User: I want to learn what makes a small protein bind well to one particular target. Here are the two chains I'm starting from.
Target, SsrA-binding protein from the Parcubacteria group: MKPIENKYVRSSYDLLDCFEAGLVLHGAEVKSIKKGAVHLKAAYVILENNQLWLKNTHIAPYQRNNQPHYDPERPRKLLLRRTEINSIIGKLHNAGLTLIPKKVYSKRGLIKVEICLGRGLKKYDKRAKLKKRDLDRETARELKQKR
Starting binder, a 64-residue minibinder: QAERLIAYGQENYPNASLVNLQVDDEGTTTVEFRDNDLVIQLTAPADSDDIQVKVYDADDDDDQ

Predicted structure:
């Protein structure tokens, strides 16, 4: 299968350590992913009860008529080596880090996801957008606040 | 099927971590365990008691 990359990640985050994780998937989900019916734009990973969960990843239903109760955005458990989970737990103690899926791909016939620790860039992006209109007028007034 | 394969892998590879679990569109279940450089895949079709075992070296795959 062609790797499915999260194009939004590199423009939104400064990426640090990355890890390869397995996914607990239903059979129809595997088929949909191999056909590229996966959307990662709003996806993120959370730590809950010492387990990692992939959230807000849309996997389209394969054979929709046979899956009346399927939630395309259901949370999906991630599987990693114990040492990797422990490393992630320790690093998430640091403020400002988020776990995000960078890409989904196939390895040894199984679907994998690369997840990365990232530091958000949105503070700089938000500041640039908010101040663009009045930057020239307001600069002299707030001259010594921050530099 | 997933529970049976997980139990089999834990019994035969007690130091390995479960690192993947998937059921395909035909109902075939595959679990994958990892112990350092050892990768073990256990596969069972939906209607079968058979367990197919495949062993890989993690360094031979894509250790970039």
């Amino acid at each position: 299968m062609k790797p499915i990359e999260n194009k939004y990640v590199r423009s939104s985050y400064d990426l640090l350590d990355c890890f390869e994780a397995g996914l607990v998937l239903h059979g129809a989900e595997v088929k949909s992913i191999k056909k590229g019916a996966v959307h990662l734009k709003a996806a993120y990973v959370i730590l809950e009860n010492n387990q990692l969960w992939l959230k807000n990843t849309h996997i389209a239903p394969y054979q929709r008529n046979n899956q009346p109760h399927y939630d395309p955005e259901r949370p999906r458990k991630l599987l990693l080596r114990r040492t990797e989970i422990n490393s992630i737990i320790g690093k998430l103690h640091n403020a400002g880090l988020t776990l995000i899926p960078k890409k989904v791909y196939s390895k040894r016939g199984l679907i994998k996801v690369e997840i990365c620790l990232g530091r958000g860039l949105k503070k700089y992006d938000k500041r640039a957008k908010l101040k663009k209109r009045d930057l020239d007028r307001e600069t002299a007034r707030e001259l010594k606040q921050k530099r | 099927q997933a529970e049976r394969l997980i139990a089999y892998g834990q019994e035969n590879y007690p130091n390995a971590s479960l690192v993947n679990l998937q059921v395909d569109d035909e109902g075939t279940t595959t679990v994958e365990f990892r112990d350092n450089d050892l990768v073990i895949q256990l596969t069972a079709p939906a209607d079968s008691d058979d367990i197919q075992v495949k062993v890989y070296d993690a360094d031979d795959d894509d250790d970039q």
What is this target, and what does the binding site look like?

Model: SsrA-binding protein, also called SmpB, works with tmRNA to rescue stalled bacterial ribosomes. The site here centers on two target strands, Gly22 to His26 and Ser106 to Lys112, with neighboring loops and helix ends. It mixes greasy side chains (Leu25, Leu79, Leu80, Leu110, Ile111) with positive ones (Lys31, Arg81, Arg82, Lys107, Arg108, Lys112), and it offers exposed backbone. The binder lays its first strand, residues 17 to 23, along this surface. Its Leu18, Val19 and Leu21 touch the target's Leu79, Leu80 and Val24, while its Asp25 and Glu32 form salt bridges with the target's Lys31 and with Arg108 and Lys112. Structures and binding effects alike are computed estimates here, and only experiments could confirm them.

User: Then the starting binder is the first incumbent. Suppose a design carries L21A and V23M, both in that first strand. What happens?

Model: L21A with V23M is predicted to impair binding, so the incumbent stays. Before the change, Leu21 packs against the target's Val24. Ala21 makes only marginal contact there and with nearby leucines. Met23 keeps the backbone pairing that Val23 has with the target's Gly27. The likeliest reason is the lost greasy surface at 21, though the two changes aren't separated.

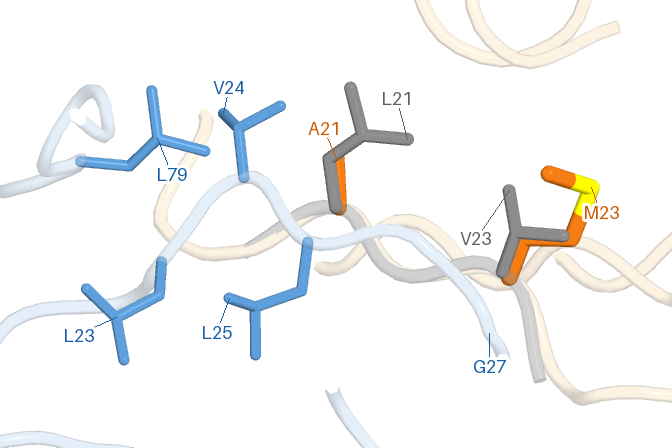
L21A and V23M beside the target's Leu23, Val24, Leu25, Gly27 and Leu79, with target residues in blue, old side chains in gray and new ones in orange. In every panel, a dashed line is a polar contact in that particular model; only those that persist from model to model count as bonds in the text.

User: Next, N20R in the first strand with E32Q in the second. One adds a charge and the other removes one.

Model: N20R with E32Q is predicted to impair binding severely, and the starting binder remains the incumbent. Its Asn20 sits against the target's Gly22 and Leu110, and its side chain hydrogen-bonds to the backbone of Leu23 and Ile111. Its Glu32 bridges Arg108 and Lys112. The model finds no trustworthy placement for the variant, so its new contacts can't be read. Gln32 has no charge to offer those two basic residues, which may contribute, but the shares of the two changes are unknown.

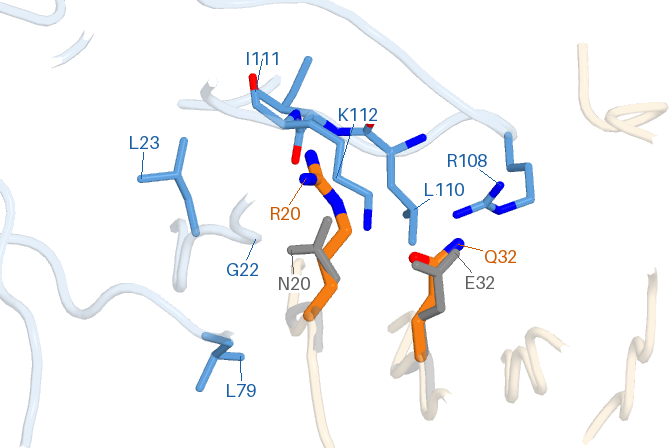
N20R and E32Q, with the variant laid onto the earlier design's pose, near the target's Gly22, Leu23, Leu79, Arg108, Leu110, Ile111 and Lys112.

User: What about L18M in the first strand and R34I in the second?

Model: L18M with R34I is predicted to leave binding about unchanged, so neither change is adopted. Met18 still rests on the target's Leu79, as Leu18 does; both side chains are greasy and similar in size. Arg34 lies against the target's Arg81 despite their matching positive charges. Ile34 keeps that contact without the charge, yet the pair brings no visible gain.

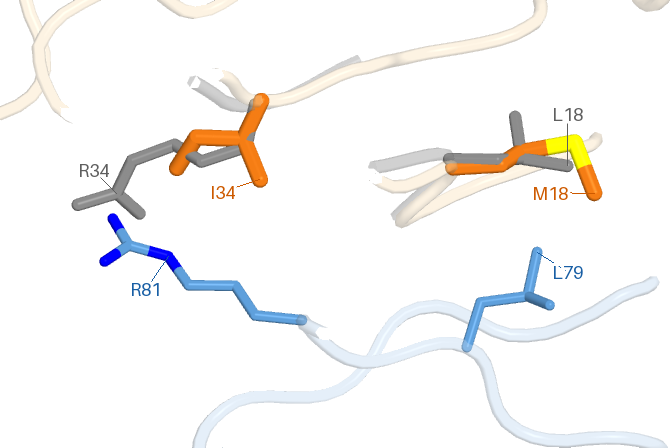
L18M and R34I beside the target's Leu79 and Arg81.

User: Position 34 again, then: R34M, this time with V39A in the third strand.

Model: R34M with V39A is predicted to improve binding, and this design becomes the incumbent. Met34 still covers the target's Arg81, and Ala39 still touches Arg108, as Val39 does. Elsewhere, the binder's Gln41 gains contact with Leu110, and its Asp62 side chain reaches the backbone of Arg108. Relief of the like-charge clash at 34 may help, but R34I shows no such gain in its own pairing, so the credit stays open.

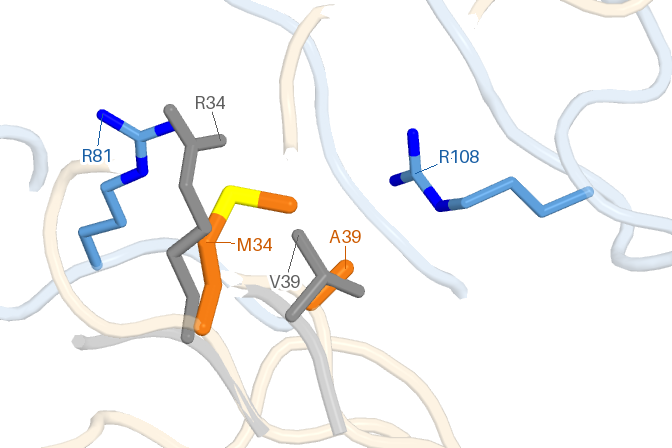
R34M and V39A beside the target's Arg81 and Arg108.

User: With Met34 and Ala39 in place, how does N20R fare alongside D25E, a change in the loop after the first strand?

Model: N20R with D25E is predicted to impair binding severely, and the incumbent holds. Asn20 again gives up its hydrogen bonds to the target's backbone, and Asp25 its salt bridge with Lys31. Once more the model has no reliable pose to interpret. Both designs with Arg20 fail badly in the predictions, which makes a large, charged side chain between Gly22 and Leu110 suspect. Each also carries a second change, so that remains an inference.

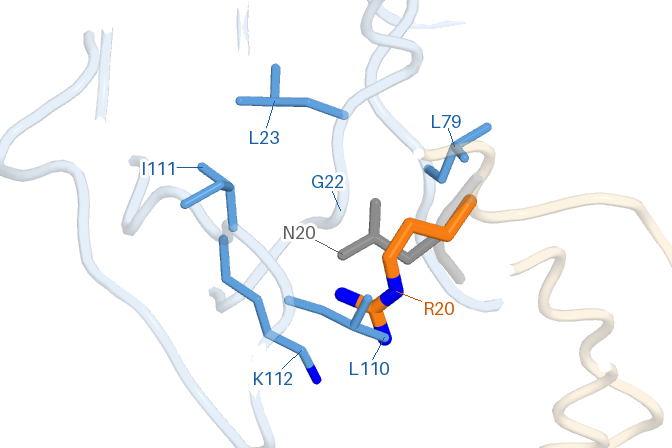
N20R near the target's Gly22, Leu23, Leu79, Leu110, Ile111 and Lys112.

User: Now two loop changes, A16G and D61N.

Model: A16G with D61N is predicted to make little difference, so the incumbent is kept. Ala16 has no lasting contact with the target, whereas the backbone of Gly16 hydrogen-bonds to Arg82. Position 61 stays at the fringe near Lys107 with either side chain. Meanwhile, the binder's Asp62 loses its hydrogen bond to the backbone of Arg108. One bond gained and one lost would fit a flat result.

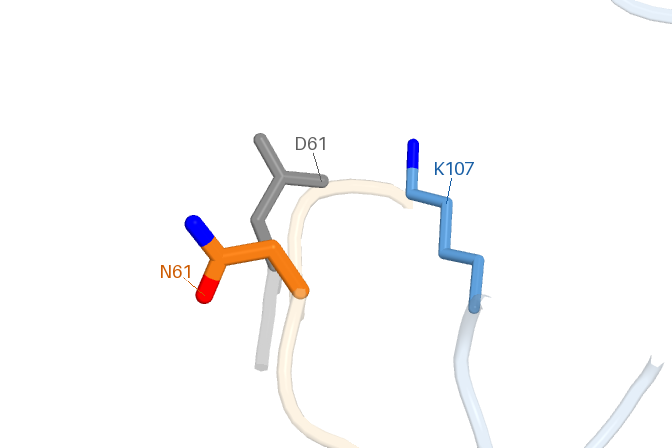
D61N beside the target's Lys107.

User: Could A39D do more, by putting a negative charge near Arg108? It comes with D61L.

Model: A39D with D61L is predicted to leave binding about the same, and Ala39 and Asp61 stay. Asp39 does form a salt bridge with the target's Arg108, but the binder's Glu32 loses its own bridge to that arginine. The rest is mixed: Val23 gains contacts with Leu25 and His26, while Asn20 leaves Leu110 and Asp62 drops a hydrogen bond. Leu61 remains marginal. Arg108 may simply be trading one acidic partner for another.

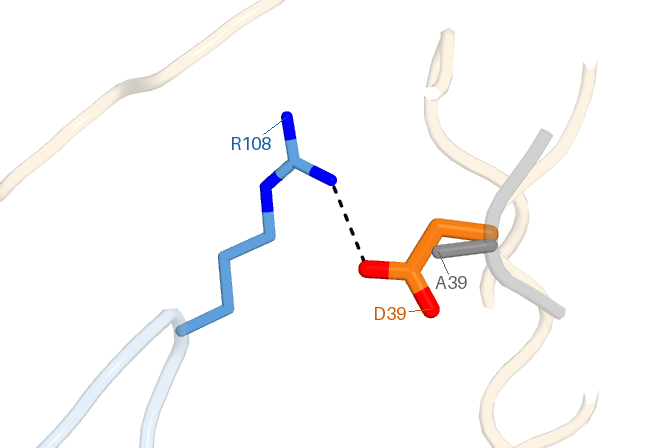
A39D beside the target's Arg108.

User: Then S17D, at the start of the first strand, together with D60A near the binder's end.

Model: S17D with D60A is predicted to improve binding, and the incumbent now carries both. Ser17 touches the target's Arg81 and hydrogen-bonds to the backbone of Arg82. Asp17 keeps that bond and packs against both arginines, where its negative charge is a natural match. Ala60 gains firmer contact with Arg108, and the binder's Asp62 now reaches Ser106. The charge match at 17 is a plausible reason, but D60A could share the credit.

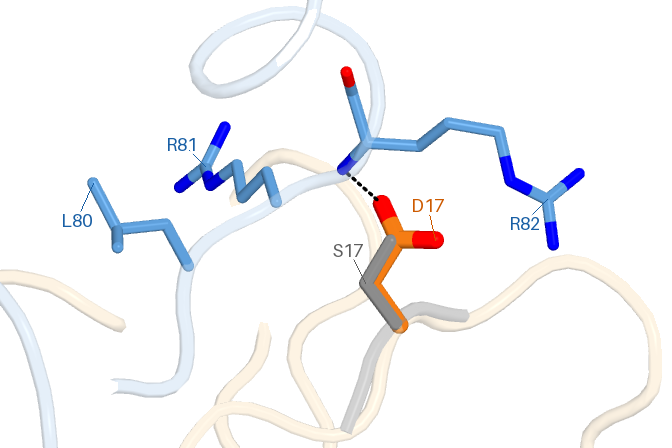
S17D beside the target's Leu80, Arg81 and Arg82.

User: From there, Q22N in the first strand and D57P in the fourth. Asn is just a shorter Gln, isn't it?

Model: It is, and Q22N with D57P is predicted to improve binding, giving a new incumbent. Gln22 touches the target's Leu25, Val30, Leu110 and Ile111 and hydrogen-bonds to the backbone of Ile111. Asn22 gives up the packing on Ile111 but hydrogen-bonds to the backbone of both Leu23 and Ile111. Position 57 only grazes Arg108 before and after. The shorter amide may suit this spot better, although Pro57 could also matter in ways the contacts don't show.

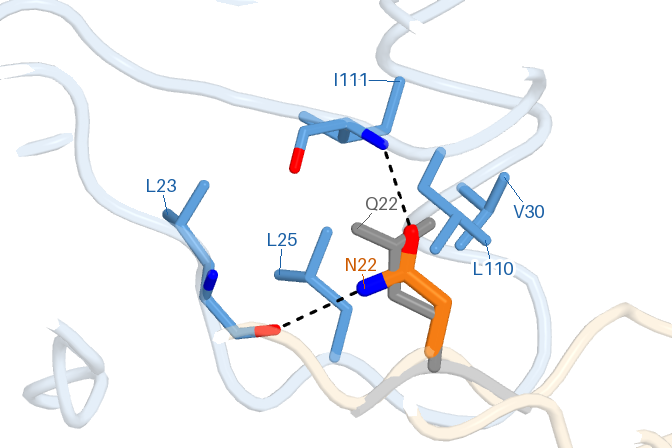
Q22N among the target's Leu23, Leu25, Val30, Leu110 and Ile111.

User: Let's try V19E, in the middle of the first strand, with A60D.

Model: V19E with A60D is predicted to impair binding severely, so the incumbent keeps Val19 and Ala60. Val19 pairs backbone to backbone with the target's Gly22 and packs against Leu80 and Arg81. Ala60 lies on Arg108 and hydrogen-bonds to it through its backbone. No dependable pose emerges for the variant. A charged side chain is a poor swap for a greasy one facing Leu80, which may be part of the trouble.

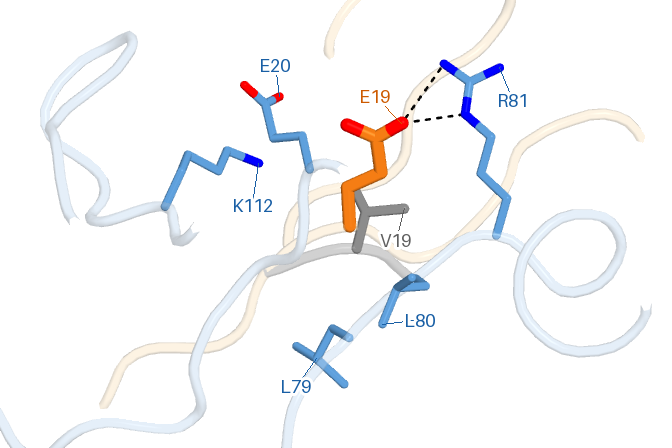
V19E near the target's Glu20, Leu79, Leu80, Arg81 and Lys112.

User: And the second strand, with E32A and M34Q together?

Model: E32A with M34Q is predicted to impair binding severely, and the incumbent is unchanged. Glu32 holds salt bridges to the target's Arg108 and Lys112 and packs on Leu110; Ala32 keeps only a faint touch on Leu110. Gln34 swaps Met34's packing on Arg81 for a backbone hydrogen bond. Asp17 and Asn36 gain bonds to Arg81, but Ala39, Ala58 and Ala60 all lose contacts with Arg108. The missing negative charge at 32 is the likeliest cause, though Gln34 isn't ruled out.

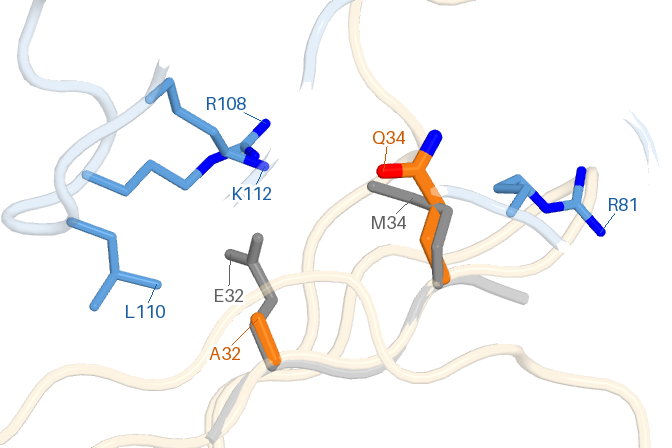
E32A and M34Q near the target's Arg81, Arg108, Leu110 and Lys112.

User: Position 20 once more, now with an aromatic: N20F, plus N36G in a loop.

Model: N20F with N36G is predicted to improve binding, and this design takes over as the incumbent. Asn20 leaves behind its hydrogen bonds to the backbone of Leu23 and Ile111, and Phe20 packs on the target's Leu25, Leu110 and Ile111 instead. Gly36 keeps the backbone hydrogen bond to Arg81 that Asn36 makes. Backbone bonds also appear from Val19 to Lys112, Leu21 to Leu23 and Val23 to Gly27, while Asn22 loses some contacts. A large greasy ring among greasy neighbors is a reasonable explanation, but Gly36 arrives at the same time.

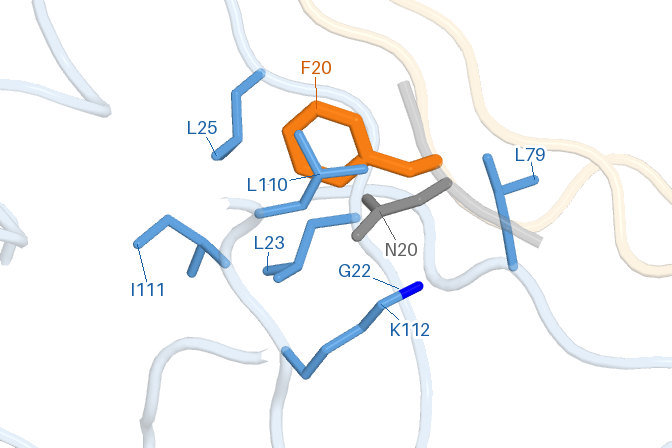
N20F among the target's Gly22, Leu23, Leu25, Leu79, Leu110, Ile111 and Lys112.

User: If bulk can be accommodated at 20, what about V23Y, with T30I in the second strand?

Model: V23Y with T30I is predicted to impair binding, so Val23 and Thr30 remain. Both newcomers find contacts: Tyr23 packs on the target's Val24 and Ile30 on Leu110, and position 23 keeps its backbone pairing with Leu25 and Gly27. The losses fall nearby. Asn22 comes away from Leu25, and Asp25 loses its backbone pairing and packing with Gly27. The added bulk may disturb this end of the strand.

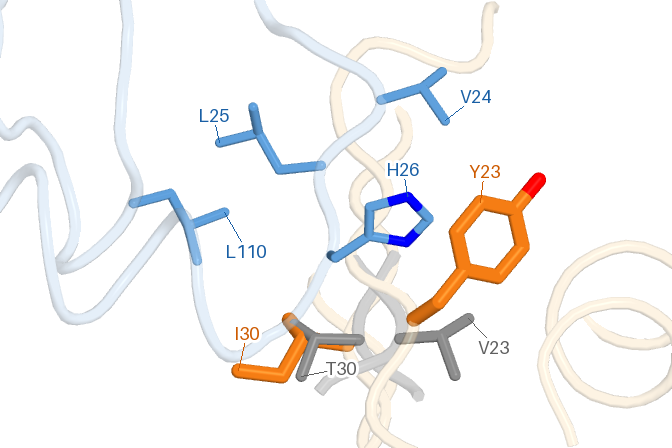
V23Y and T30I near the target's Val24, Leu25, His26 and Leu110.

User: Here is a reversal: F20N and N22Q put the starting residues back at both positions.

Model: F20N with N22Q is predicted to impair binding, and the incumbent keeps Phe20 and Asn22. Asn20 regains its hydrogen bonds to the target's backbone at Leu23 and Ile111, and Gln22 regains its wider contacts. In exchange, Phe20's packing on Leu25 disappears, as do backbone bonds from Val19 to Lys112 and Leu21 to Leu23. This agrees with the earlier gains at 20 and 22, without showing which position matters more.

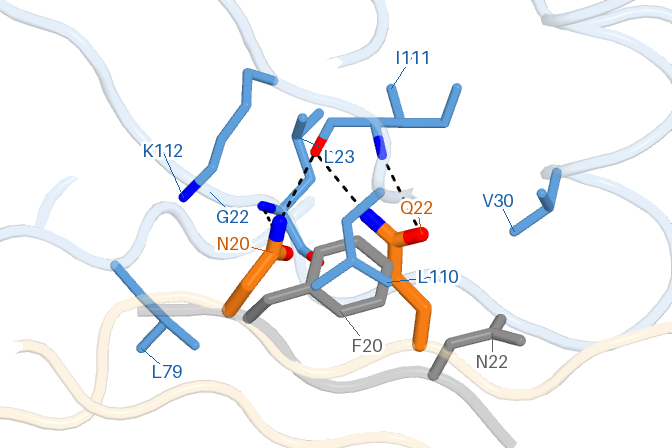
F20N and N22Q near the target's Gly22, Leu23, Val30, Leu79, Leu110, Ile111 and Lys112.

User: A gentler change at 23, then: V23I, with D24A beside it.

Model: V23I with D24A is predicted to impair binding, so the incumbent stands. Ile23 keeps the backbone pairing with the target's Leu25 and Gly27, and position 24 grazes Gly27 either way. What disappears is Asn22's contact with Leu25 and Asp25's hold on Gly27, the same losses seen with V23Y. Even slight extra bulk at 23 may be unwelcome, but D24A is not excluded as a cause.

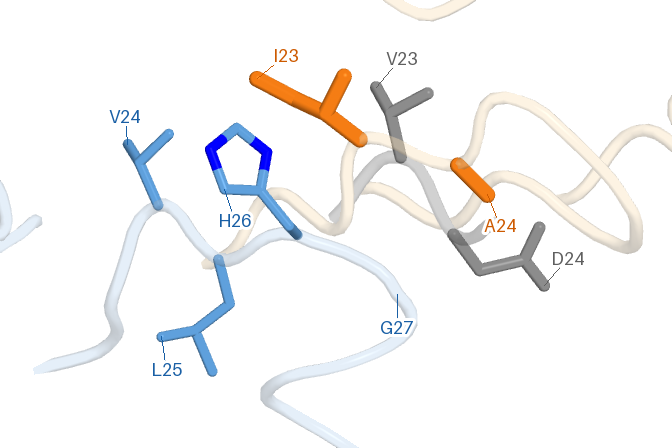
V23I and D24A near the target's Val24, Leu25, His26 and Gly27.

User: What if position 19 becomes polar but uncharged, as V19Q, while N22I turns position 22 greasy?

Model: V19Q with N22I is predicted to impair binding severely, and neither change is kept. Gln19 retains both the contact with the target's Leu80 and the backbone hydrogen bond to Lys112. Ile22 still packs on Val30 but loses Leu25, and Asp25 again loses Gly27. Phe20 picks up Leu23. These shifts look too modest to explain so large a drop; a polar side chain against Leu80 is one possible factor.

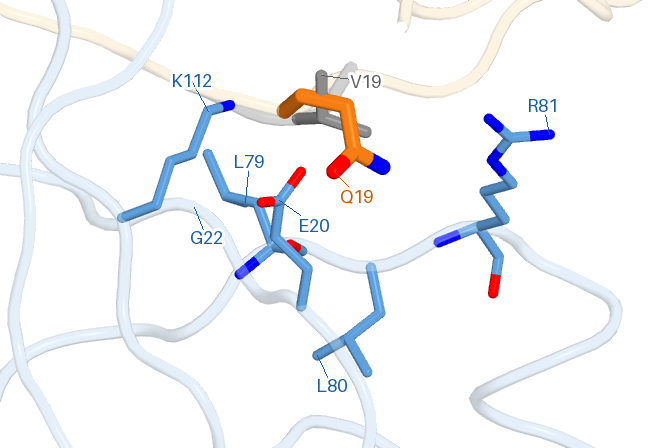
V19Q near the target's Glu20, Gly22, Leu79, Leu80, Arg81 and Lys112.

User: Next come the two acidic neighbors, D24E and D25N.

Model: D24E with D25N is predicted to impair binding, leaving the incumbent as it is. Asp25 pairs through its backbone with the target's Gly27, packs on it and forms a salt bridge with Lys31. Asn25 has no lasting contact at all. Glu24 only skims Gly27, just as Asp24 does. Asn lacks the negative charge that Lys31 attracts, which probably explains at least part of the loss.

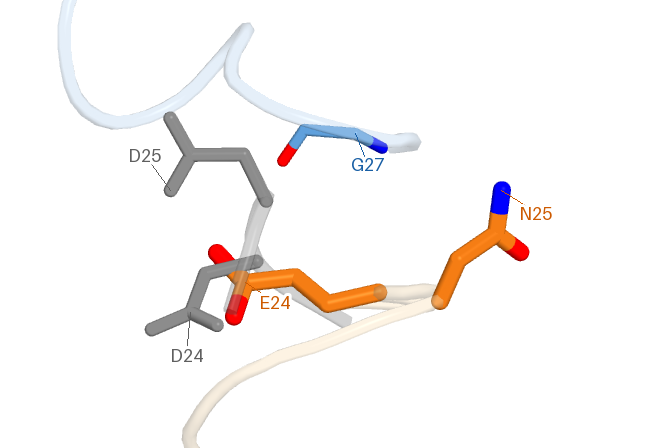
D24E and D25N beside the target's Gly27, with the old binder laid onto the new pose.

User: And V19E with L21A, both in the first strand?

Model: V19E with L21A is predicted to impair binding severely, so the incumbent survives. Val19 packs on the target's Leu80 and hydrogen-bonds through its backbone to Lys112; Leu21 pairs with Leu23 and Leu25 and packs on Val24. The variant has no pose solid enough to examine. Replacing one greasy contact with a charge and shrinking another plausibly weakens the strand's grip, though the design can't divide the blame.

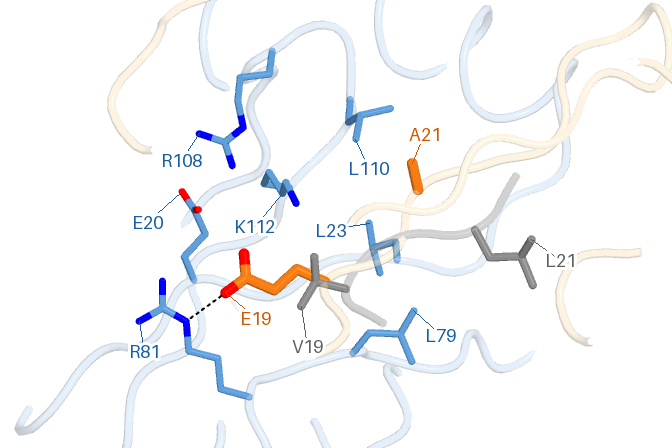
V19E and L21A near the target's Glu20, Leu23, Leu79, Arg81, Arg108, Leu110 and Lys112.

User: Which design is best overall, then?

Model: The best is the incumbent that gained N20F and N36G. Relative to the start it carries S17D, N20F, Q22N, R34M, N36G, V39A, D57P and D60A, and it is predicted to bind far better, with a confidently modelled interface.
Final binder: QAERLIAYGQENYPNADLVFLNVDDEGTTTVEFMDGDLAIQLTAPADSDDIQVKVYPADADDDQ

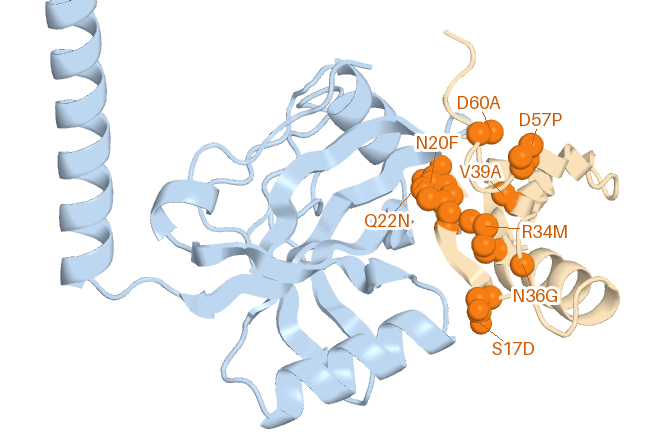
The whole final complex, with the target in pale blue, the binder in pale orange and the side chains that differ from the start as orange spheres.

User: So what does this target want from a binder?

Model: The predictions favor a first strand that is greasy where it meets the target's leucines and acidic where it meets basic residues. Val19 faces Leu80, and every design with Glu or Gln there falls sharply. Leu21 covers Val24, and both designs that shrink it to Ala lose. At 20, Phe is favored among Leu25, Leu110 and Ile111; Asn is workable, but Arg is best avoided. A short amide, Asn, looks best at 22, and Val at 23, where Met, Ile and Tyr all appear in weaker designs.

Negative charge belongs at 17, near Arg81 and Arg82; at 25, for Lys31; and at 32, for Arg108 and Lys112. Asp25 seems particular, since designs with Glu or Asn there both do worse. At 34, an uncharged, greasy side chain such as Met suits Arg81, while small Ala at 39 and 60 is enough beside Arg108. An extra acid at 39 adds nothing visible.

Nearly all of this comes from paired changes, so each preference is a lead to test singly, not a settled rule.